Student: The target is ribosomal RNA large subunit methyltransferase E from Candidatus Kentron sp. TC.

Target sequence: MRASNSNPYRTTSRRNDPFVKKAKEAGYRSRAAYKLLEIDQRDHLFRLGDTVVDLGAAPGGWSQVAKEKIGKKGLVIAIDMLPIKPIHGVVSLKGDMRDRRMQNQILELLAGDAARVVISDMAPNISGSSVLDQPKILHVAESAFEAGIRFLAPGGDFLVKVFQGEGFDAFVSTVRCSFTKTHIRKPKASRPSSREVYILGLGLSSNA

Starting minibinder: HLTREERREERRDRLEERREDVSNELEGVEMLIIFYERALKRAKDKGTKKALRDKIRTAKTRRKVVEGQLRRVEALLAQ

Predicted structure:
């Protein structure tokens, strides 16, 4: 199952989306970049010199933003089942981030250090039915959380896409149990009619 | 239905794209070397230092390979 944001430019209704046009003009690989820029502006998620892991990173818009914000001394590790066209200053891996061997490869790249920030903009293929889609969306978010905990330093931050609906409150509670603070963010770049939100966990507890 | 001239242009476009990809990979390897070198300066344990030196050696070897790939693409573009 592919769990990444792989088609940033839809054929008809999204051609006139101002964020799609803006992303193209700025050299971002997807409009999702503006969701992350907004969250970073509000929450100061990225710091110079950070180490960031981007789960489900293809086509790479979030990795571009992360690398831009953490500067030349920072490290971005991007992973997706889909190939990621190389991004300036980003280390890319192809694989399933749910696979323990792939997770171990990421830990080896970290070389005993940890990520200060883990981000995930993954979603499964959406059928359009909330009954069918919501369990898949939650499963992807839960998988990103479980993998993210393995990579995060104590005090590190976690950002994940999820959709409001059945099971959402339980997932938020799970994140709150592991982080000092938890926020739910709805970027302006997200469509108002979408139930898409981002859960931001700040400060991974040292017992996690 | 590509003409010979159109096929030559497509080959050049693919080479330019590869040059960009290889250059971006090179930057990634350089960032990894910097990351490990900083970690090595902080490390106190002899085992950790050894592991980091091995990772730096491996990354520098990868850098040489990617640099070679870049030189080959640039040579082909110069023809």
């Amino acid at each position: 199952m592919r769990a990444s944001n792989s088609n940033p430019y839809r054929t008809t209704s999204r051609r006139n989306d101002p964020f799609v046009k803006k992303a193209k003009e700025a050299g971002y690989r997807s409009r999702a970049a503006y969701k992350l820029l907004e969250i970073d502006q509000r929450d100061h998620l990225f710091r110079l010199g950070d180490t960031v892991v981007d789960l489900g990173a293809a086509p790479g818009g979030w990795s571009q933003v992360a690398k831009e914000k953490i500067g030349k001394k920072g490290l971005v590790i991007a992973i997706d089942m889909l190939p990621i066209k190389p991004i300036h200053g980003v280390v890319s891996l192809k694989g399933d981030m749910r696979d323990r061997r792939m997770q171990n490869q990421i830990l080896e790249l970290l070389a005993g250090d940890a990520a200060r920030v883990v981000i995930s903009d993954m979603a499964p293929n959406i059928s359009g039915s909330s009954v069918l889609d919501q369990p898949k969306i939650l499963h992807v978010a839960e998988s990103a959380f479980e993998a993210g905990i393995r990579f995060l330093a104590p005090g590190g931050d976690f950002l994940v896409k999820v959709f409001q609906g059945e099971g959402f409150d339980a997932f938020v509670s799970t994140v709150r149990c592991s982080f000092t603070k938890t926020h739910i963010r709805k970027p302006k770049a997200s469509r108002p009619s979408s139930r898409e939100v981002y859960i931001l966990g700040l400060g991974l507890s040292s017992n996690a | 239905h590509l003409t010979r001239e159109e096929r030559r242009e497509e080959r050049r476009d693919r080479l330019e794209e590869r040059r960009e990809d290889v250059s971006n990979e090179l930057e990634g390897v350089e960032m990894l070397i910097i990351f490990y070198e900083r970690a090595l300066k902080r490390a106190k344990d002899k085992g950790t230092k050894k592991a980091l030196r091995d990772k730096i050696r491996t990354a520098k070897t990868r850098r040489k390979v990617v640099e070679g790939q870049l030189r080959r693409v640039e040579a082909l573009l110069a023809q």

Tutor: All structures and binding outcomes here are computed predictions, not experimental measurements.

Student: Is the F35E variant, in the binder's first helix, predicted to be a poorer binder than the starting sequence?

Tutor: The starting design has no reliable placement on the target, so Phe35 has no known partners. Yes, a poorer one. The variant's placement is also uncertain, so contacts cannot explain the loss.

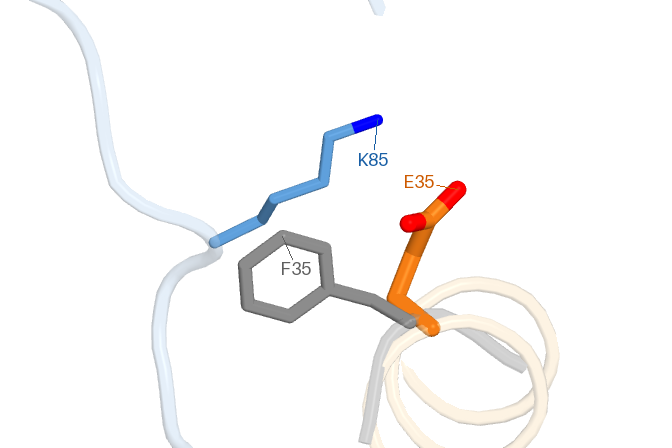
F35E near target Lys85, with the old binder overlaid on the new pose, the old side chain gray, the new one orange and target residues blue. Only one of the repeated predictions is pictured each time, with dashes for its possible hydrogen bonds; a bond that most other predictions lack is treated as absent in the text.

Student: How is predicted binding affected by M31Y, one turn earlier?

Tutor: Met31's contacts are likewise unknown. Binding is affected negatively, and tyrosine yields no dependable arrangement to interpret.

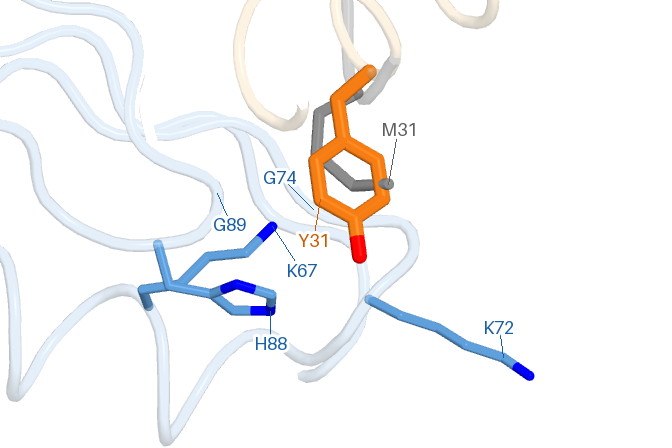
M31Y with target Lys67, Lys72 and His88.

Student: Y36I, in the same helix, would impair predicted recognition of the target. True?

Tutor: Tyr36 has no assignable partners here. True, recognition would be impaired. Isoleucine removes the ring and hydroxyl, but without a trustworthy complex the cause stays open.

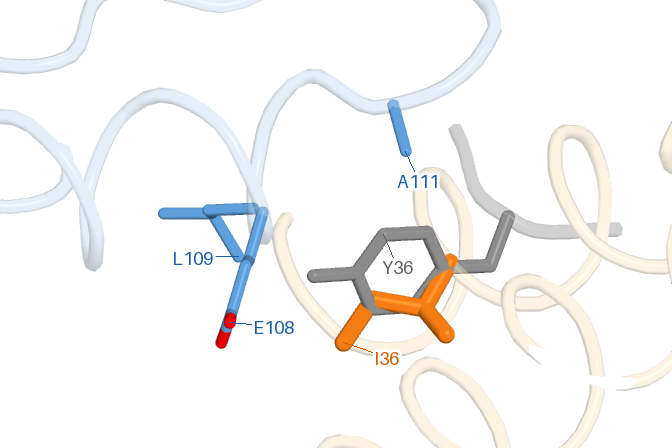
Y36I with target Glu108, Leu109 and Ala111.

Student: True or false: M31D, putting an acid in place of that methionine, would boost predicted affinity.

Tutor: False; it stays level. Asp31 forms salt bridges with target Lys67 and Lys72, perhaps gaining only enough to offset the cost of shedding water. The starting design remains the parent sequence.

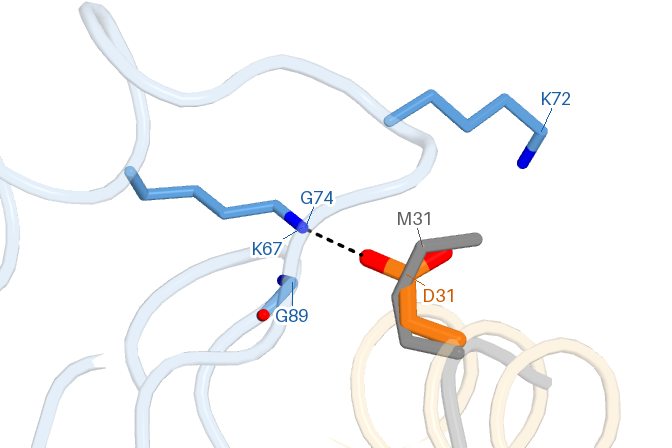
M31D with target Lys67 and Lys72.

Student: Does the first-helix variant L32M retain, exceed or fall short of the parent sequence's predicted binding?

Tutor: Leu32's partners are undefined at this point. The variant falls short. Methionine is more flexible, but the binder's position is too uncertain to supply a reason.

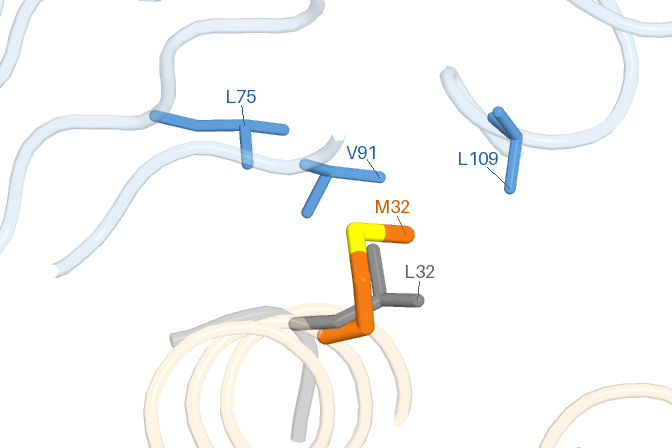
L32M with target Leu75, Val91 and Leu109.

Student: Would F35W, enlarging Phe35's ring, bind less well than the parent sequence?

Tutor: Yes, it is predicted to bind less well. There is still no settled binding mode to show why.

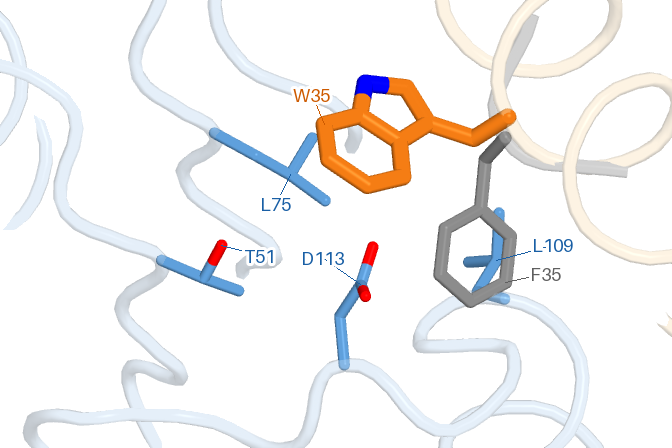
F35W near target Leu75 and Leu109, with the old binder overlaid on the new pose.

Student: Is F35Y, adding a hydroxyl to that phenylalanine, a poorer binder than the parent sequence?

Tutor: No, it is predicted to be better, and it becomes the parent sequence. Tyr35 rests against target Leu75 and Leu110 and hydrogen-bonds to the Leu110 backbone. It probably pairs a suitably sized ring with a well-placed polar tip, which phenylalanine, glutamate and tryptophan cannot match.

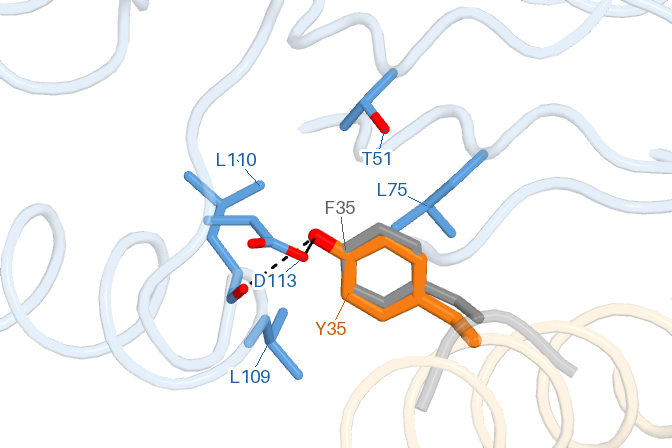
F35Y with target Leu75, Leu109 and Leu110.

Student: How is binding affected by M31T?

Tutor: Met31 now lies against target Lys73, in a loop. The predicted effect is strongly positive, and M31T is carried forward. Thr31 instead touches target Leu75, on a strand. A compact, uncharged residue may seat better beside that leucine than methionine, tyrosine or aspartate, although the last two were tried without Tyr35.

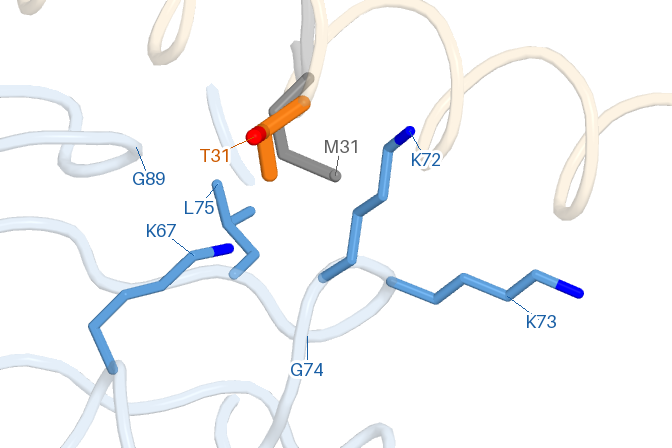
M31T with target Lys73, Gly74 and Leu75.

Student: N24Q, earlier in the first helix, would impair recognition. True?

Tutor: Asn24 nestles against the target loop of Pro86, Ile87 and His88, hydrogen-bonding to the Pro86 backbone. True, predicted recognition is greatly impaired. Gln24 touches the same residues but bonds to the Ile87 backbone and His88 instead. Its extra methylene probably pushes the amide out of a precise fit.

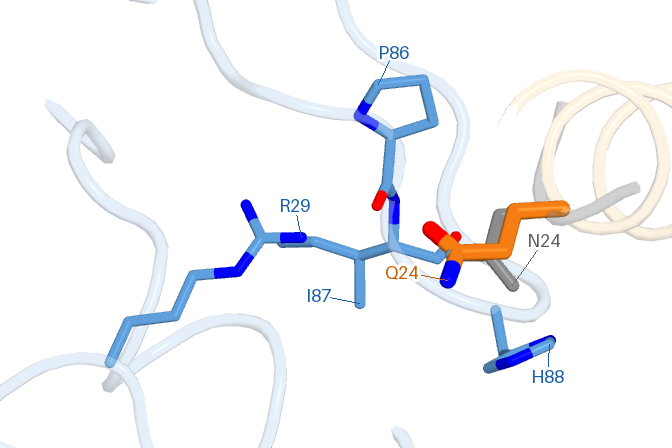
N24Q with target Pro86, Ile87 and His88.

Student: True or false: Y35K would boost affinity.

Tutor: Tyr35 contacts target Leu75 and Leu110, with its backbone hydrogen bond. False; predicted affinity drops sharply. The binder can no longer be placed reliably, likely because a flexible, charged chain is a poor substitute for a ring against leucines.

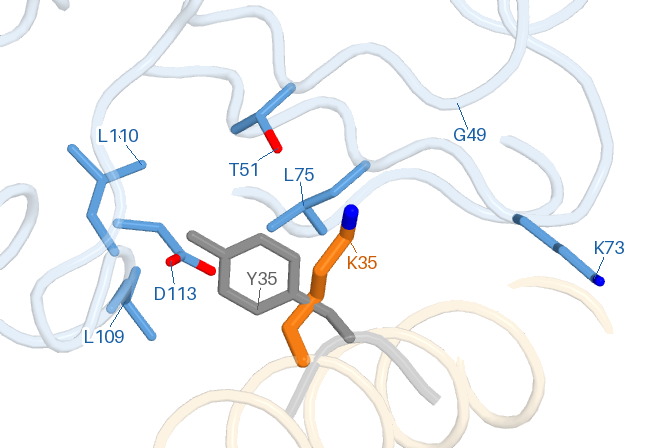
Y35K with target Leu75, Leu110 and Asp113.

Student: Does E17R, in the first helix, retain, exceed or fall short of the parent sequence's binding?

Tutor: Glu17 lies alongside target Lys85 and forms a salt bridge with it. The variant retains predicted binding but is not adopted. Arg17 finds no lasting partner, suggesting that this bridge contributes little.

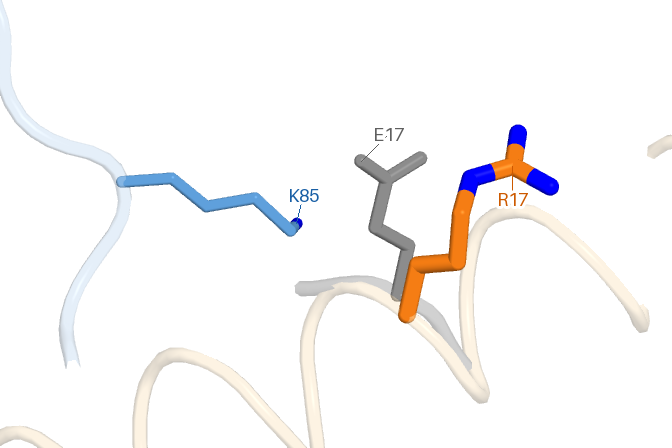
E17R with target Lys85.

Student: Would E17D, shortening the acid that meets target Lys85, bind less well?

Tutor: No, it is expected to bind about as well. Asp17 keeps the salt bridge without the packing, again suggesting a tolerant position. The parent sequence keeps Glu17.

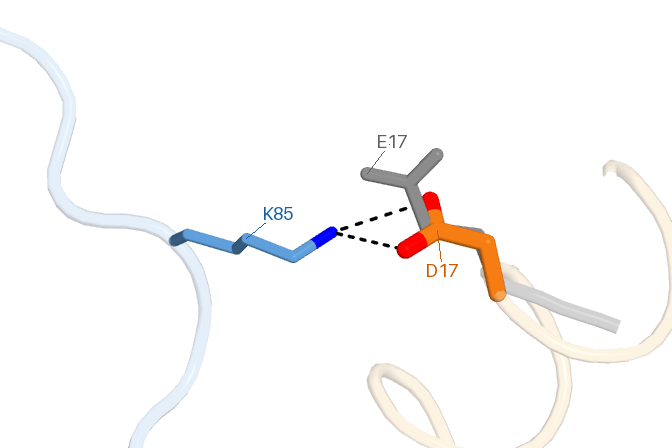
E17D with target Lys85.

Student: Is the L32I variant a poorer binder than the parent sequence?

Tutor: Leu32 now sits against target Leu75 and Leu109. Yes, it is predicted to be poorer. Ile32 keeps Leu75 but trades Leu109 for target Val91. Branching nearer the backbone probably fits this hydrophobic patch less well.

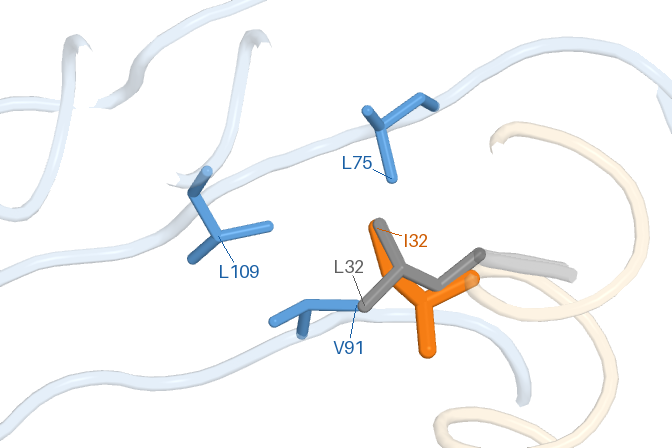
L32I with target Leu75, Val91 and Leu109.

Student: How is binding affected by L32F, offering those same two target leucines a ring?

Tutor: Very negatively, in the prediction, and the binder loses its defined placement. The ring may be too bulky. Together with methionine and isoleucine, it suggests that shape matters here as well as hydrophobicity.

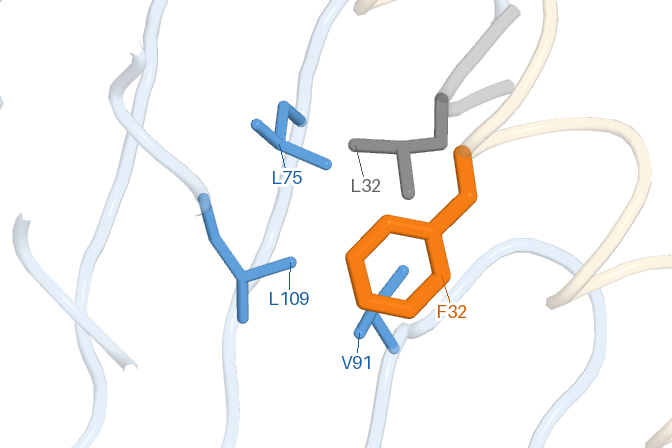
L32F with target Leu75, Val91 and Leu109.

Student: A39L, farther along the first helix, would impair recognition. True?

Tutor: Ala39 only grazes target Asp113. Not true; predicted recognition improves, and A39L joins the parent sequence. Leu39 presses against that loop residue, probably filling space that alanine leaves empty. Even a charged residue offers surface for packing.

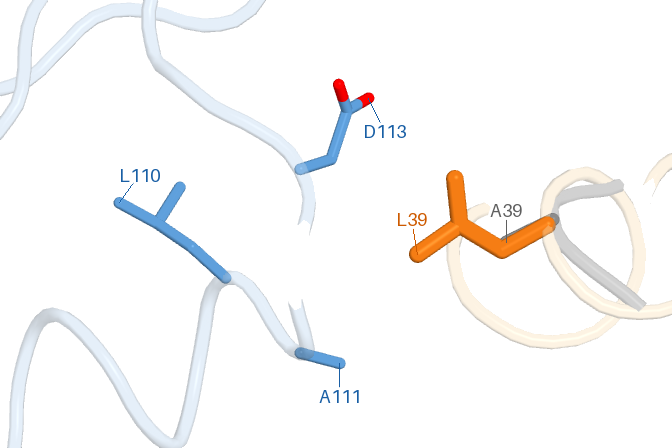
A39L with target Leu110, Ala111 and Asp113.

Student: True or false: N24D would boost affinity.

Tutor: Asn24 holds the target's Pro86 to His88 loop, bonding to the Pro86 backbone. False; predicted affinity falls steeply. Asp24 still touches the loop but bonds to His88 instead, and binder Leu32 loses target Leu109. Aspartate's side chain cannot donate a hydrogen bond to a backbone carbonyl. Given the glutamine result, both the donor and its reach appear important.

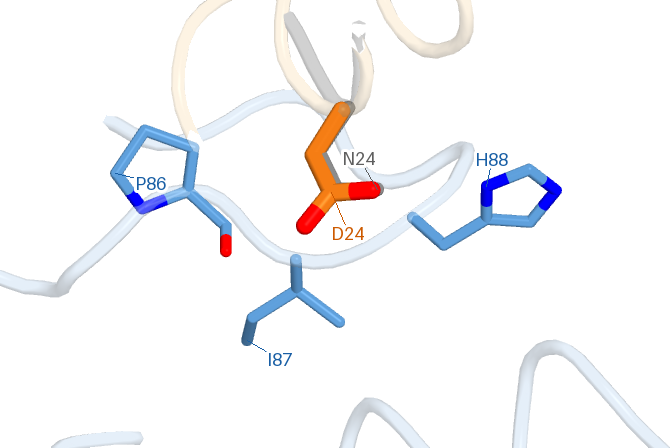
N24D with target Pro86, Ile87 and His88.

Student: Does E27A retain, exceed or fall short of the parent sequence's binding?

Tutor: Glu27, in the first helix, leans on target His88. The variant retains predicted binding. Ala27 still touches His88, so the carboxylate seems dispensable, though the parent sequence stays unchanged.

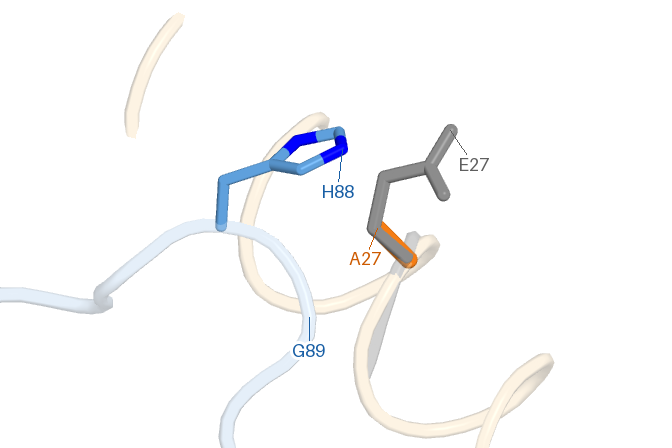
E27A with target His88 and Gly89.

Student: Would K55Y, in the second helix, bind less well?

Tutor: Lys55 forms a salt bridge with target Glu108, hydrogen-bonds to its backbone and touches target Ala111. Yes, it is predicted to bind less well. Tyr55 keeps only Ala111, and binder Leu32 loses target Leu109. The lysine probably tethers this target helix, supporting the nearby packing.

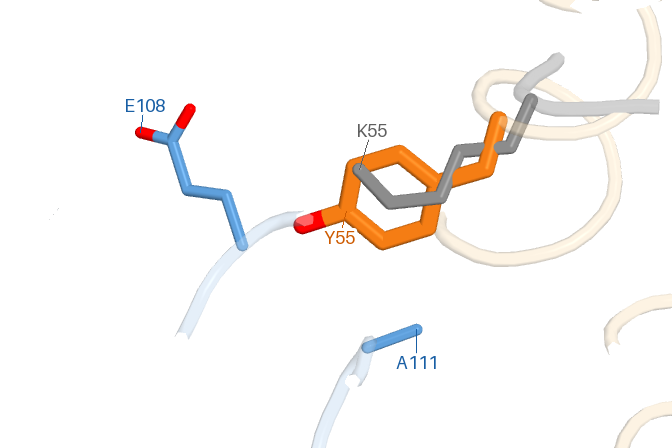
K55Y with target Glu108 and Ala111.

Student: Which design is best overall?

Tutor: The one carrying M31T, F35Y and A39L. It is predicted to bind far better than the start, with a confidently modelled interface.

Final sequence: HLTREERREERRDRLEERREDVSNELEGVETLIIYYERLLKRAKDKGTKKALRDKIRTAKTRRKVVEGQLRRVEALLAQ

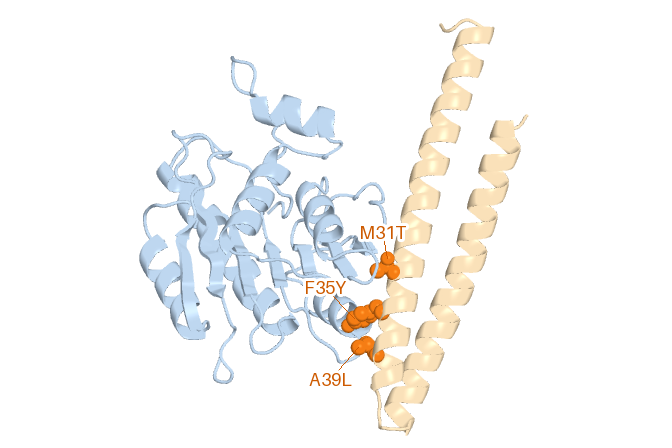
The whole final complex, with the target pale blue, the binder pale orange and the side chains changed by M31T, F35Y and A39L as orange spheres.

Student: What does this target want from a binder?

Tutor: The predictions favor a helix fitted closely to target Leu75, Leu109 and Leu110. On the binder, that means compact threonine at 31, leucine at 32 and tyrosine at 35, supplying both a ring and a backbone hydrogen bond. Leucine at 39 extends the packing, and Tyr36 adds a hydrogen bond to the target's Leu109 backbone.

They also favor two polar anchors: binder Asn24 for the target's Pro86 backbone, and binder Lys55 for target Glu108. Binder positions 17 and 27 tolerate the mutations tried, so a salt bridge or contact alone does not establish importance.

They disfavor lengthening or acidifying Asn24, reshaping Leu32, placing a charge or tryptophan at 35, isoleucine at 36, and tyrosine at 31 or 55.